Biochemist: The target is an M67 family metallopeptidase from Chloroflexota, possibly just one domain of it. The site mixes greasy side chains with acidic ones, across helix and loop. How does a small binder cover the former while accommodating the latter?

The target sequence is MFSINNEHKQEIISHALEENPNECCGILVGKDGVVDKVRRMTNTAASPYRYDMDPSELMNILDSEYENSENELVAIYHSHTHSEAYPSDTDVRLAPTSFFPDAFYILVSLLDKDNPDVRSFRIEDGIVKEEELGID

The starting 80-residue minibinder is MSEEELEEASQLVKRLFRVYRELRKIYRNNPSSSDSDEIEELKALLKKYKKELKEYADGNYNIETLIAMAEILLEKMDQQ

Predicted complex (target, then binder):
Amino acid sequence: MFSINNEHKQEIISHALEENPNECCGILVGKDGVVDKVRRMTNTAASPYRYDMDPSELMNILDSEYENSENELVAIYHSHTHSEAYPSDTDVRLAPTSFFPDAFYILVSLLDKDNPDVRSFRIEDGIVKEEELGID
Amino acid sequence: MSEEELEEASQLVKRLFRVYRELRKIYRNNPSSSDSDEIEELKALLKKYKKELKEYADGNYNIETLIAMAEILLEKMDQQ
């Protein structure tokens, strides 16, 4: 289990709502599994159905976070605009070739835009394991 | 992609990214202060894993992204 505070959760939700009807994406960075910051990223797919992270943007964020705070990636998040907060078949298929094998996956569902659902998972060997998201 | 190919691709991604992060750290920390033999060894490993990983890249966005990141780093280092 890992945890975020309410400000982290609200930042992720705000990002998802601002980018709707496109999916949003970003990362959470911190140390030893403790989240320090939410860093928004650009969805280069510009799509309501998938996300792609820009490699240069990702590198710049990770370098800055490590240099300034020794932060590393803890989680990747993205939003689903028309489905539940659960990894898609595509998310599961791509997970084995992720270069962040220890990352948590945070999904935001905008099915109910007044009450967005936020859930977290690990994806190991094609198996989705929901992790309880602690809110501090 | 077969199960065997997926496992090989997964391992290559992990190896490449680990070398990439180390080499990028050296690049950011002023490469003139680092052992030039270590830099050349890491560059060679990065090039090797990048080449091997290209065999699995067809339409896999994670793999294509990592290859692009490696190419950018190598190009920046060659300009020094």
């Amino acid at each position: 289990m890992f945890s975020i505070n309410n400000e982290h959760k609200q930042e992720i939700i705000s990002h998802a709502l601002e980018e709707n009807p496109n999916e949003c994406c970003g990362i959470l960075v911190g140390k030893d599994g403790v989240v320090d910051k939410v860093r928004r990223m650009t969805n280069t797919a510009a799509s309501p159905y998938r996300y792609d992270m820009d490699p240069s943007e990702l590198m710049n964020i990770l370098d800055s976070e490590y240099e300034n705070s020794e932060n590393e990636l803890v989680a990747i998040y993205h939003s689903h605009t028309h489905s539940e907060a659960y990894p898609s078949d595509t998310d599961v298929r791509l997970a084995p070739t992720s270069f962040f094998p220890d990352a948590f996956y945070i999904l935001v569902s905008l099915l109910d835009k007044d009450n967005p659902d936020v859930r977290s998972f690990r994806i190991e060997d094609g198996i989705v394991k929901e992790e309880e998201l602690g809110i501090d | 992609m077969s199960e065997e190919e997926l496992e090989e691709a997964s391992q290559l991604v992990k190896r490449l990214f680990r070398v990439y992060r180390e080499l990028r750290k050296i690049y950011r920390n002023n490469p003139s202060s680092s052992d030039s033999d270590e830099i050349e060894e890491l560059k060679a490993l990065l090039k090797k894993y990048k080449k091997e990983l290209k065999e699995y890249a067809d339409g896999n966005y994670n793999i294509e992204t990592l290859i692009a990141m490696a190419e950018i780093l190598l190009e920046k280092m060659d300009q020094q």

Structural biologist: Every structure and binding outcome here is a computational prediction, with no assay behind it. The binder starts with helices 1 and 3 against the target's Pro55, Met59 and the loop from Leu94 to Phe100. Each design is compared with the parent, meaning the best one so far.

Biochemist: Do R28T, Y61F and L66F together improve affinity?

Structural biologist: No, predicted affinity drops, and the parent stays. Binder Arg28 forms a salt bridge with target Asp63, which threonine cannot reproduce. In helix 3, Tyr61 rests on target Asp52 and Leu66 on target Phe99, where a ring might crowd. The variant has no reliable pose, so its contacts are unknown.

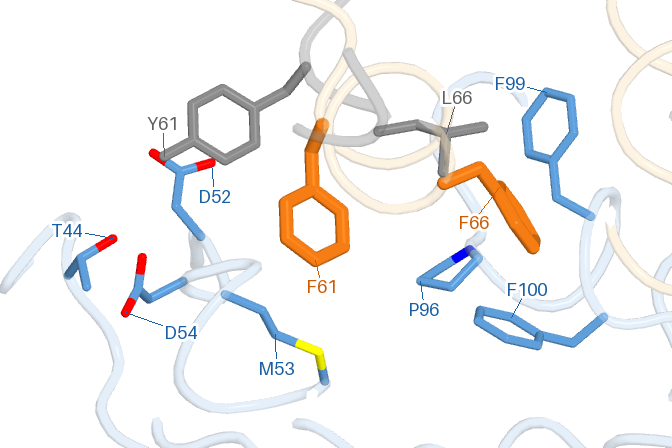
Y61F and L66F near target Asp52 and Phe99, with old side chains gray, new ones orange and target residues blue. Each close-up shows one of several predicted models, with close polar atoms joined by dashes; the text follows the consensus of the predictions, so the two can differ.

Biochemist: How would you classify L6T with N62I?

Structural biologist: Affinity-reducing, by prediction. Binder Leu6 lies against target Pro96, while Asn62 in helix 3 hydrogen-bonds to the backbone of target Leu94. Threonine offers less hydrophobic surface, and isoleucine's side chain cannot make that bond. Either could matter, but the placement is too uncertain to tell.

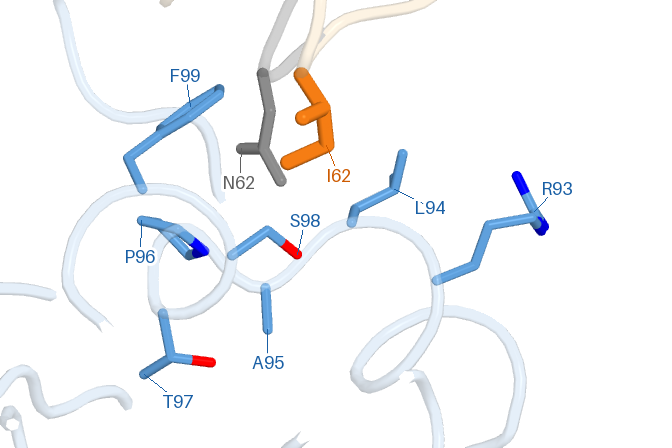
N62I beside target Leu94, Thr97 and Ser98.

Biochemist: Does F17T with R28D weaken or strengthen the grip?

Structural biologist: It is predicted to weaken it. Binder Phe17, in helix 1, meets target Phe99 and Phe100, and threonine would cover far less of those rings. Aspartate at 28 would face target Asp63 with a like charge. Both explanations are inferences, as no dependable complex emerges.

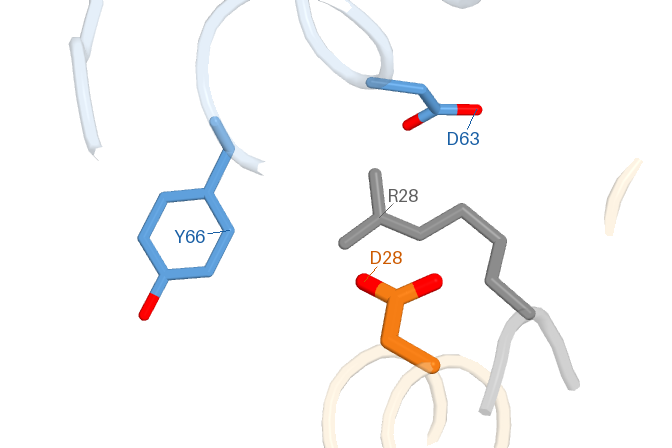
R28D near target Asp63 and Tyr66.

Biochemist: Does combining A9E, R28F and I72W lose or gain affinity?

Structural biologist: It loses predicted affinity, and the pose is unresolved. Binder Ala9 only grazes target Thr97, and Ile72 target Ser56, so added charge or bulk may fit poorly there. Arg28 again gives up its salt bridge, a plausible cost shared by its threonine, aspartate and phenylalanine replacements.

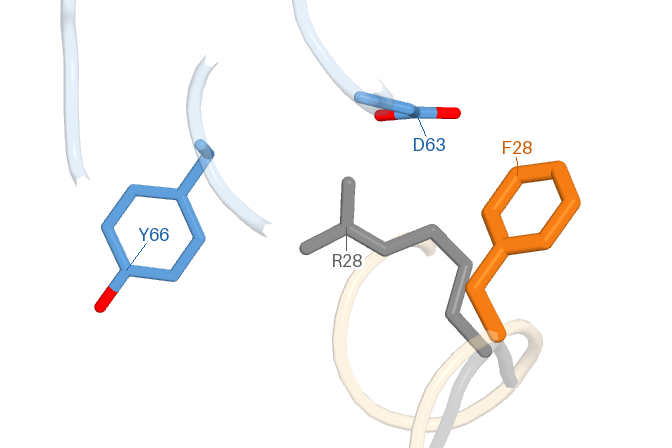
R28F near target Asp63 and Tyr66, with the variant laid onto the parent's pose.

Biochemist: What do F17Y, N60E and N62L do to complex formation?

Structural biologist: It is predicted to be strongly disfavored, with no trustworthy pose. Tyrosine brings a hydroxyl to the binder's contact with the target phenylalanines. Glutamate lengthens the binder loop residue that hydrogen-bonds to target Thr97, and leucine removes Asn62's amide. Their individual costs cannot be separated.

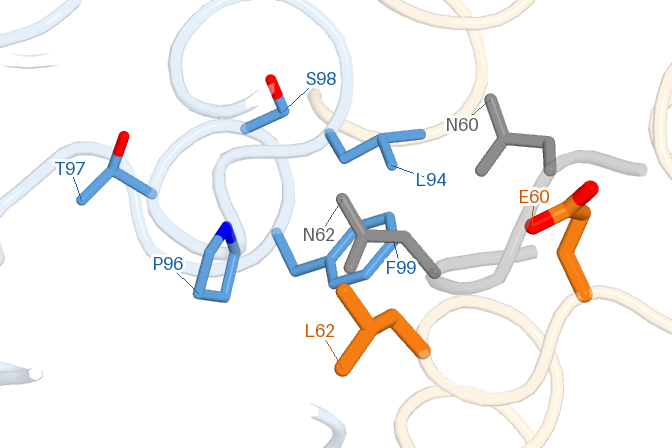
N62L and N60E beside target Leu94, Thr97 and Ser98.

Biochemist: Should K25R, Y27F and Y61S count as a gain-of-binding variant?

Structural biologist: Yes, the predicted gain is large, and this becomes the parent. Binder positions 25 and 27, in helix 1, make no lasting target contact before or after. Where Tyr61 leaned on target Asp52, serine only brushes Asp52 and Leu94. Shedding a bulky ring might ease the approach, but the contacts do not explain the gain or show which substitution earns it.

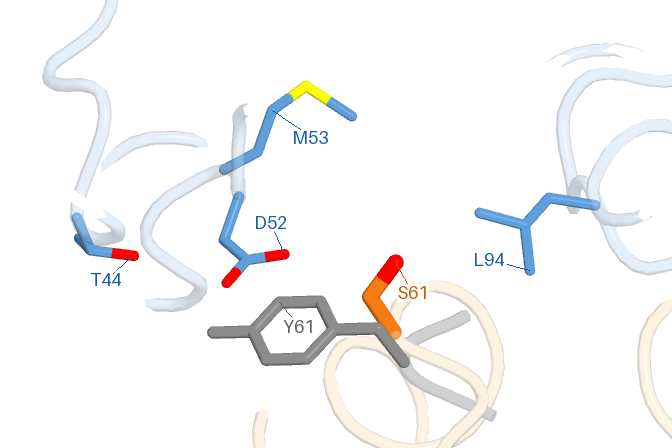
Y61S near target Asp52 and Leu94.

Biochemist: Does N62V with I63L improve affinity over that parent?

Structural biologist: No, predicted affinity drops sharply and no convincing pose remains. Valine cannot supply binder Asn62's hydrogen bond to the target backbone. Next door, binder Ile63 sits against target Thr97, and leucine's different branching could disturb that fit too.

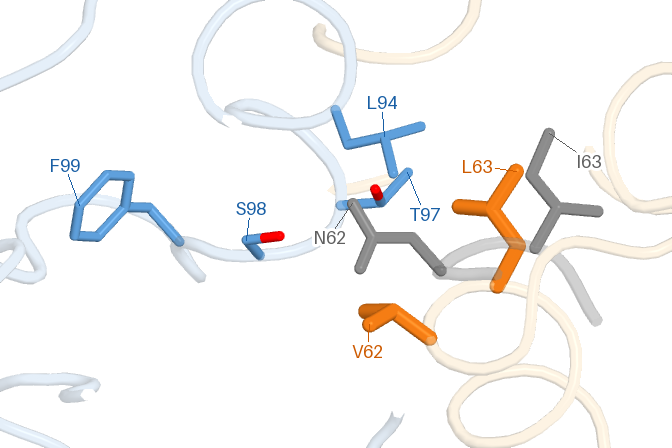
N62V and I63L beside target Leu94, Thr97 and Ser98.

Biochemist: How would you classify N60D alone?

Structural biologist: Neutral in the prediction, so the parent stands. Aspartate keeps the binder loop's hydrogen bond to target Thr97, while its packing shifts from target Leu94 to Thr97. Binder Asn62 also gains a hydrogen bond to Thr97. Aspartate's similar size and accepting oxygens probably let it stand in for asparagine.

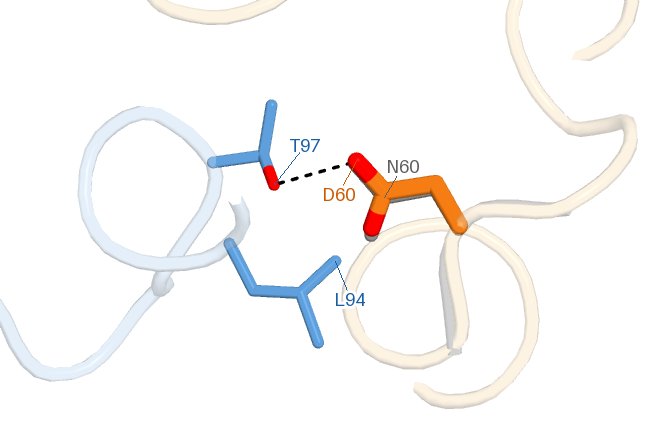
N60D beside target Leu94 and Thr97.

Biochemist: Does N62R with L66M weaken or strengthen the grip?

Structural biologist: It greatly weakens the predicted grip. Binder Arg62 forms a salt bridge with target Asp52, but loses the bond to the Leu94 backbone and the packing on Thr97. Met66 still meets target Phe99, although binder Val13 no longer does. Binder Ser61 gains a hydrogen bond to Asp52, and Ser10 packs against target Pro96. I infer that these additions cannot replace a close fit to the target loop.

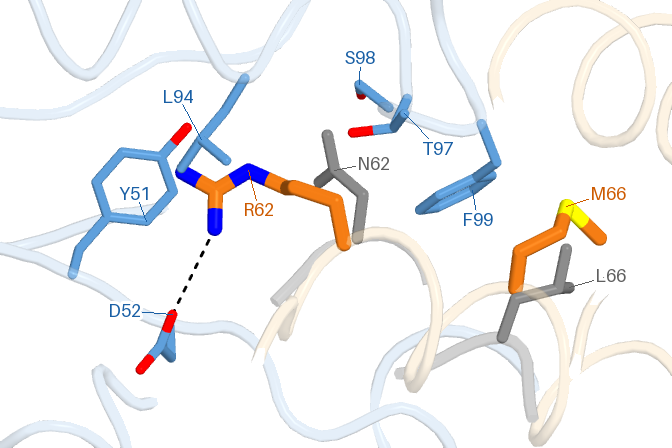
N62R and L66M near target Asp52, Leu94 and Phe99.

Biochemist: Does R15I with R24Q lose or gain affinity?

Structural biologist: It gains predicted affinity and becomes the parent. Both lie in binder helix 1, where position 15 has no steady target contact with either residue. Gln24 still touches target Asp63 but lacks arginine's salt bridge. Meanwhile, binder Ile72 picks up target Pro55, and Leu73 picks up target Met59 as binder Tyr20 loses it. Better seating of helix 3 may outweigh the lost charge pair, though neither substitution is isolated.

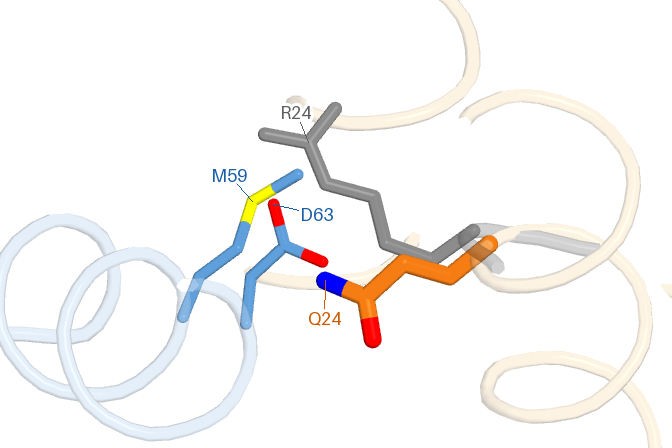
R24Q near target Met59 and Asp63.

Biochemist: What do S10N, V13Y and K76E do to complex formation?

Structural biologist: The prediction strongly disfavors it and gives no secure placement. In binder helix 1, Ser10 hydrogen-bonds to the backbone of target Pro96, and Val13 fits against target Thr97 and Phe99. Larger residues could push that loop away. Binder Lys76 only skims target Met59 and Asn60, but glutamate adds negative charge near an acidic surface.

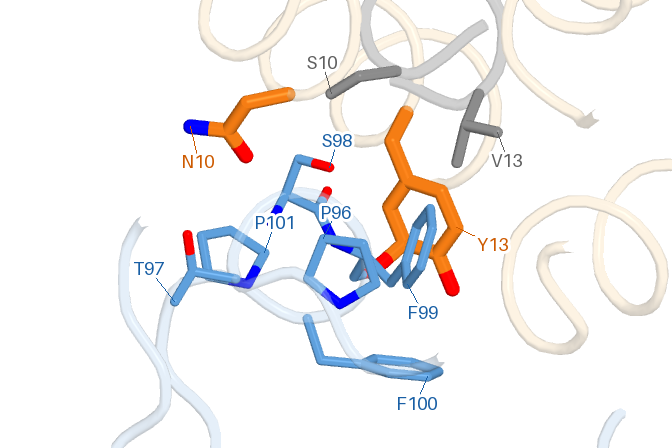
V13Y and S10N beside target Pro96, Thr97 and Phe99.

Biochemist: Is N60D with T65L a gain-of-binding variant?

Structural biologist: Yes, it gains binding in the model, and both carry forward. Binder Thr65, in helix 3, packs only on target Pro55, whereas leucine also reaches Met53, Leu58 and Phe99. Binder Asp60 retains the hydrogen bond to target Thr97 and packs against Leu94 and Thr97. Since N60D alone is neutral on an earlier parent, leucine filling this hydrophobic patch is the likelier cause.

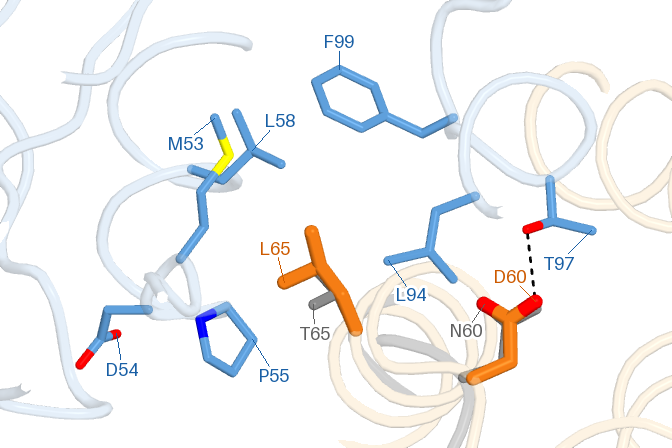
T65L and N60D among target Met53, Pro55, Leu58, Thr97 and Phe99.

Biochemist: Does R21T improve affinity?

Structural biologist: No, predicted affinity is steady, and the parent is retained. Binder Arg21, in helix 1, now makes only glancing contact with target Leu62, Asp63 and Tyr66. Threonine makes no persistent contact, so apparently little is being given up.

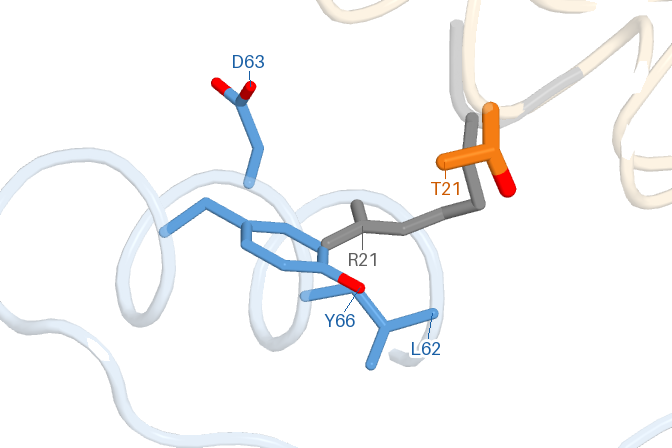
R21T near target Leu62, Asp63 and Tyr66.

Biochemist: How would you classify R21I with A68F?

Structural biologist: Strongly affinity-reducing, according to the prediction, with no reliable pose. Binder Ala68 in helix 3 sits against target Pro55, where a phenyl ring may not fit. Position 21 is marginal and tolerates threonine, so I suspect A68F, although isoleucine could contribute.

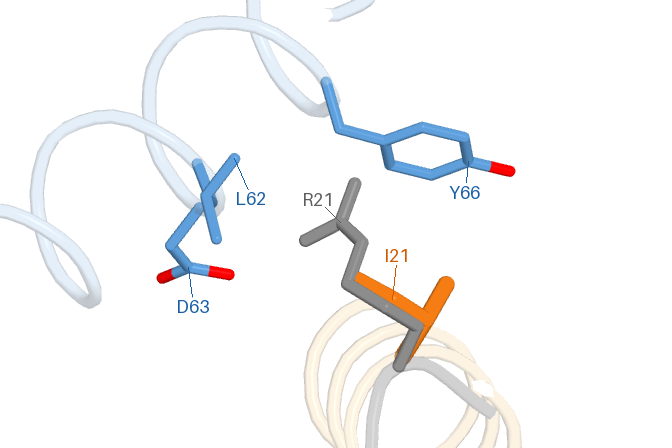
R21I near target Leu62, Asp63 and Tyr66, with the variant laid onto the parent's pose.

Biochemist: Does F17L with N62D weaken or strengthen the grip?

Structural biologist: The computed grip is much weaker, and the pose uncertain. Binder Phe17 here contacts target Leu62 and Phe99, and leucine lacks its broad aromatic face. Aspartate matches binder Asn62 in shape but, when charged, cannot donate a hydrogen bond to a backbone carbonyl. Losing the compact amide could explain every setback involving position 62, though other substitutions always accompany it.

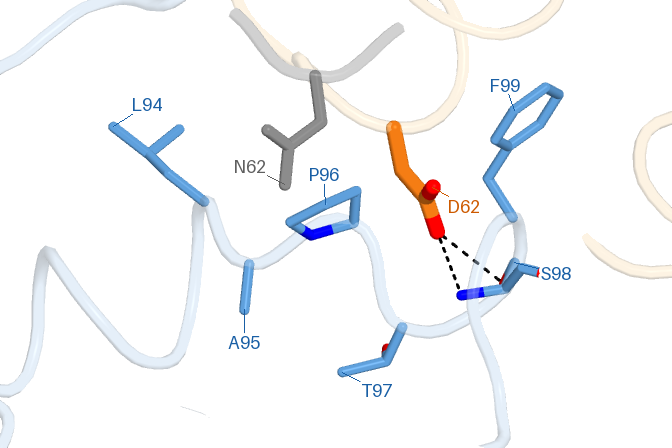
N62D beside target Leu94, Thr97 and Ser98.

Biochemist: Does S10D with V13I lose or gain affinity?

Structural biologist: It suffers a large predicted loss, with no credible placement. Aspartate removes the hydroxyl that binder Ser10 offers to the target's Pro96 backbone. Isoleucine adds just one carbon to binder Val13, against target Thr97. Together with the S10N and V13Y design, this suggests little spare room at one or both positions.

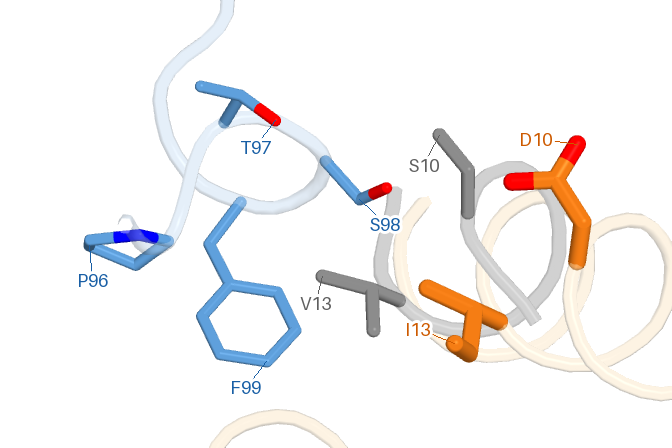
V13I and S10D beside target Pro96, Thr97 and Phe99.

Biochemist: What does R21K do to complex formation?

Structural biologist: It is predicted to favor it, and the substitution is kept. Binder Lys21 makes no stable target contact, whereas arginine grazes target Leu62, Asp63 and Tyr66. Threonine also sheds those touches without any gain, so the contacts leave this improvement unexplained.

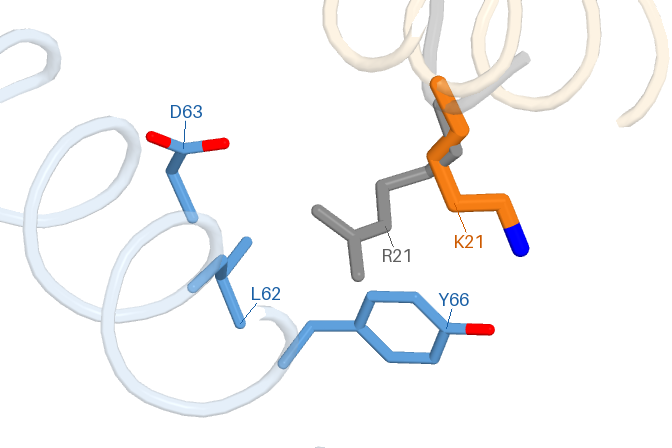
R21K near target Leu62, Asp63 and Tyr66.

Biochemist: Which design comes out best overall?

Structural biologist: That one, carrying R15I, R21K, R24Q, K25R, Y27F, N60D, Y61S and T65L. Its interface is confidently modelled, and its predicted binding is far better than the starting design's.

Its sequence is MSEEELEEASQLVKILFRVYKELQRIFRNNPSSSDSDEIEELKALLKKYKKELKEYADGDSNIELLIAMAEILLEKMDQQ

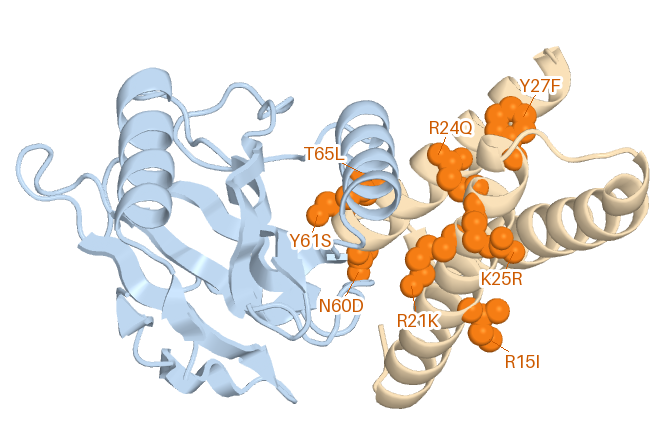
The whole final complex, with the target pale blue, the binder pale orange and side chains that differ from the start as orange spheres.

Biochemist: What does this target want from a binder?

Structural biologist: The predictions favor hydrophobic coverage flanked by compact polar groups. Binder Leu65, Ala68, Met69 and Ile72 surround target Pro55, with Leu65 and Met69 extending to Leu58 and Phe99. Aromatic Phe17 meets the target's Phe99 and Phe100, helped at Phe99 by Val13 and Leu66, while binder Tyr20 covers target Met59.

Along the target loop, they favor binder Ser10 and Asn62 for bonds to the backbone, aspartate or asparagine at 60 for target Thr97, and aliphatic packing from Leu6 and Ile63. Binder Arg28 pairs with target Asp63 and Glu67, while the salt bridge from position 24 appears dispensable.

They argue against replacing binder Asn62, Phe17 or Arg28, and against enlarging positions 10, 13 or 68. Those cautions come from combined substitutions, so they are firmer as a pattern than for any single residue.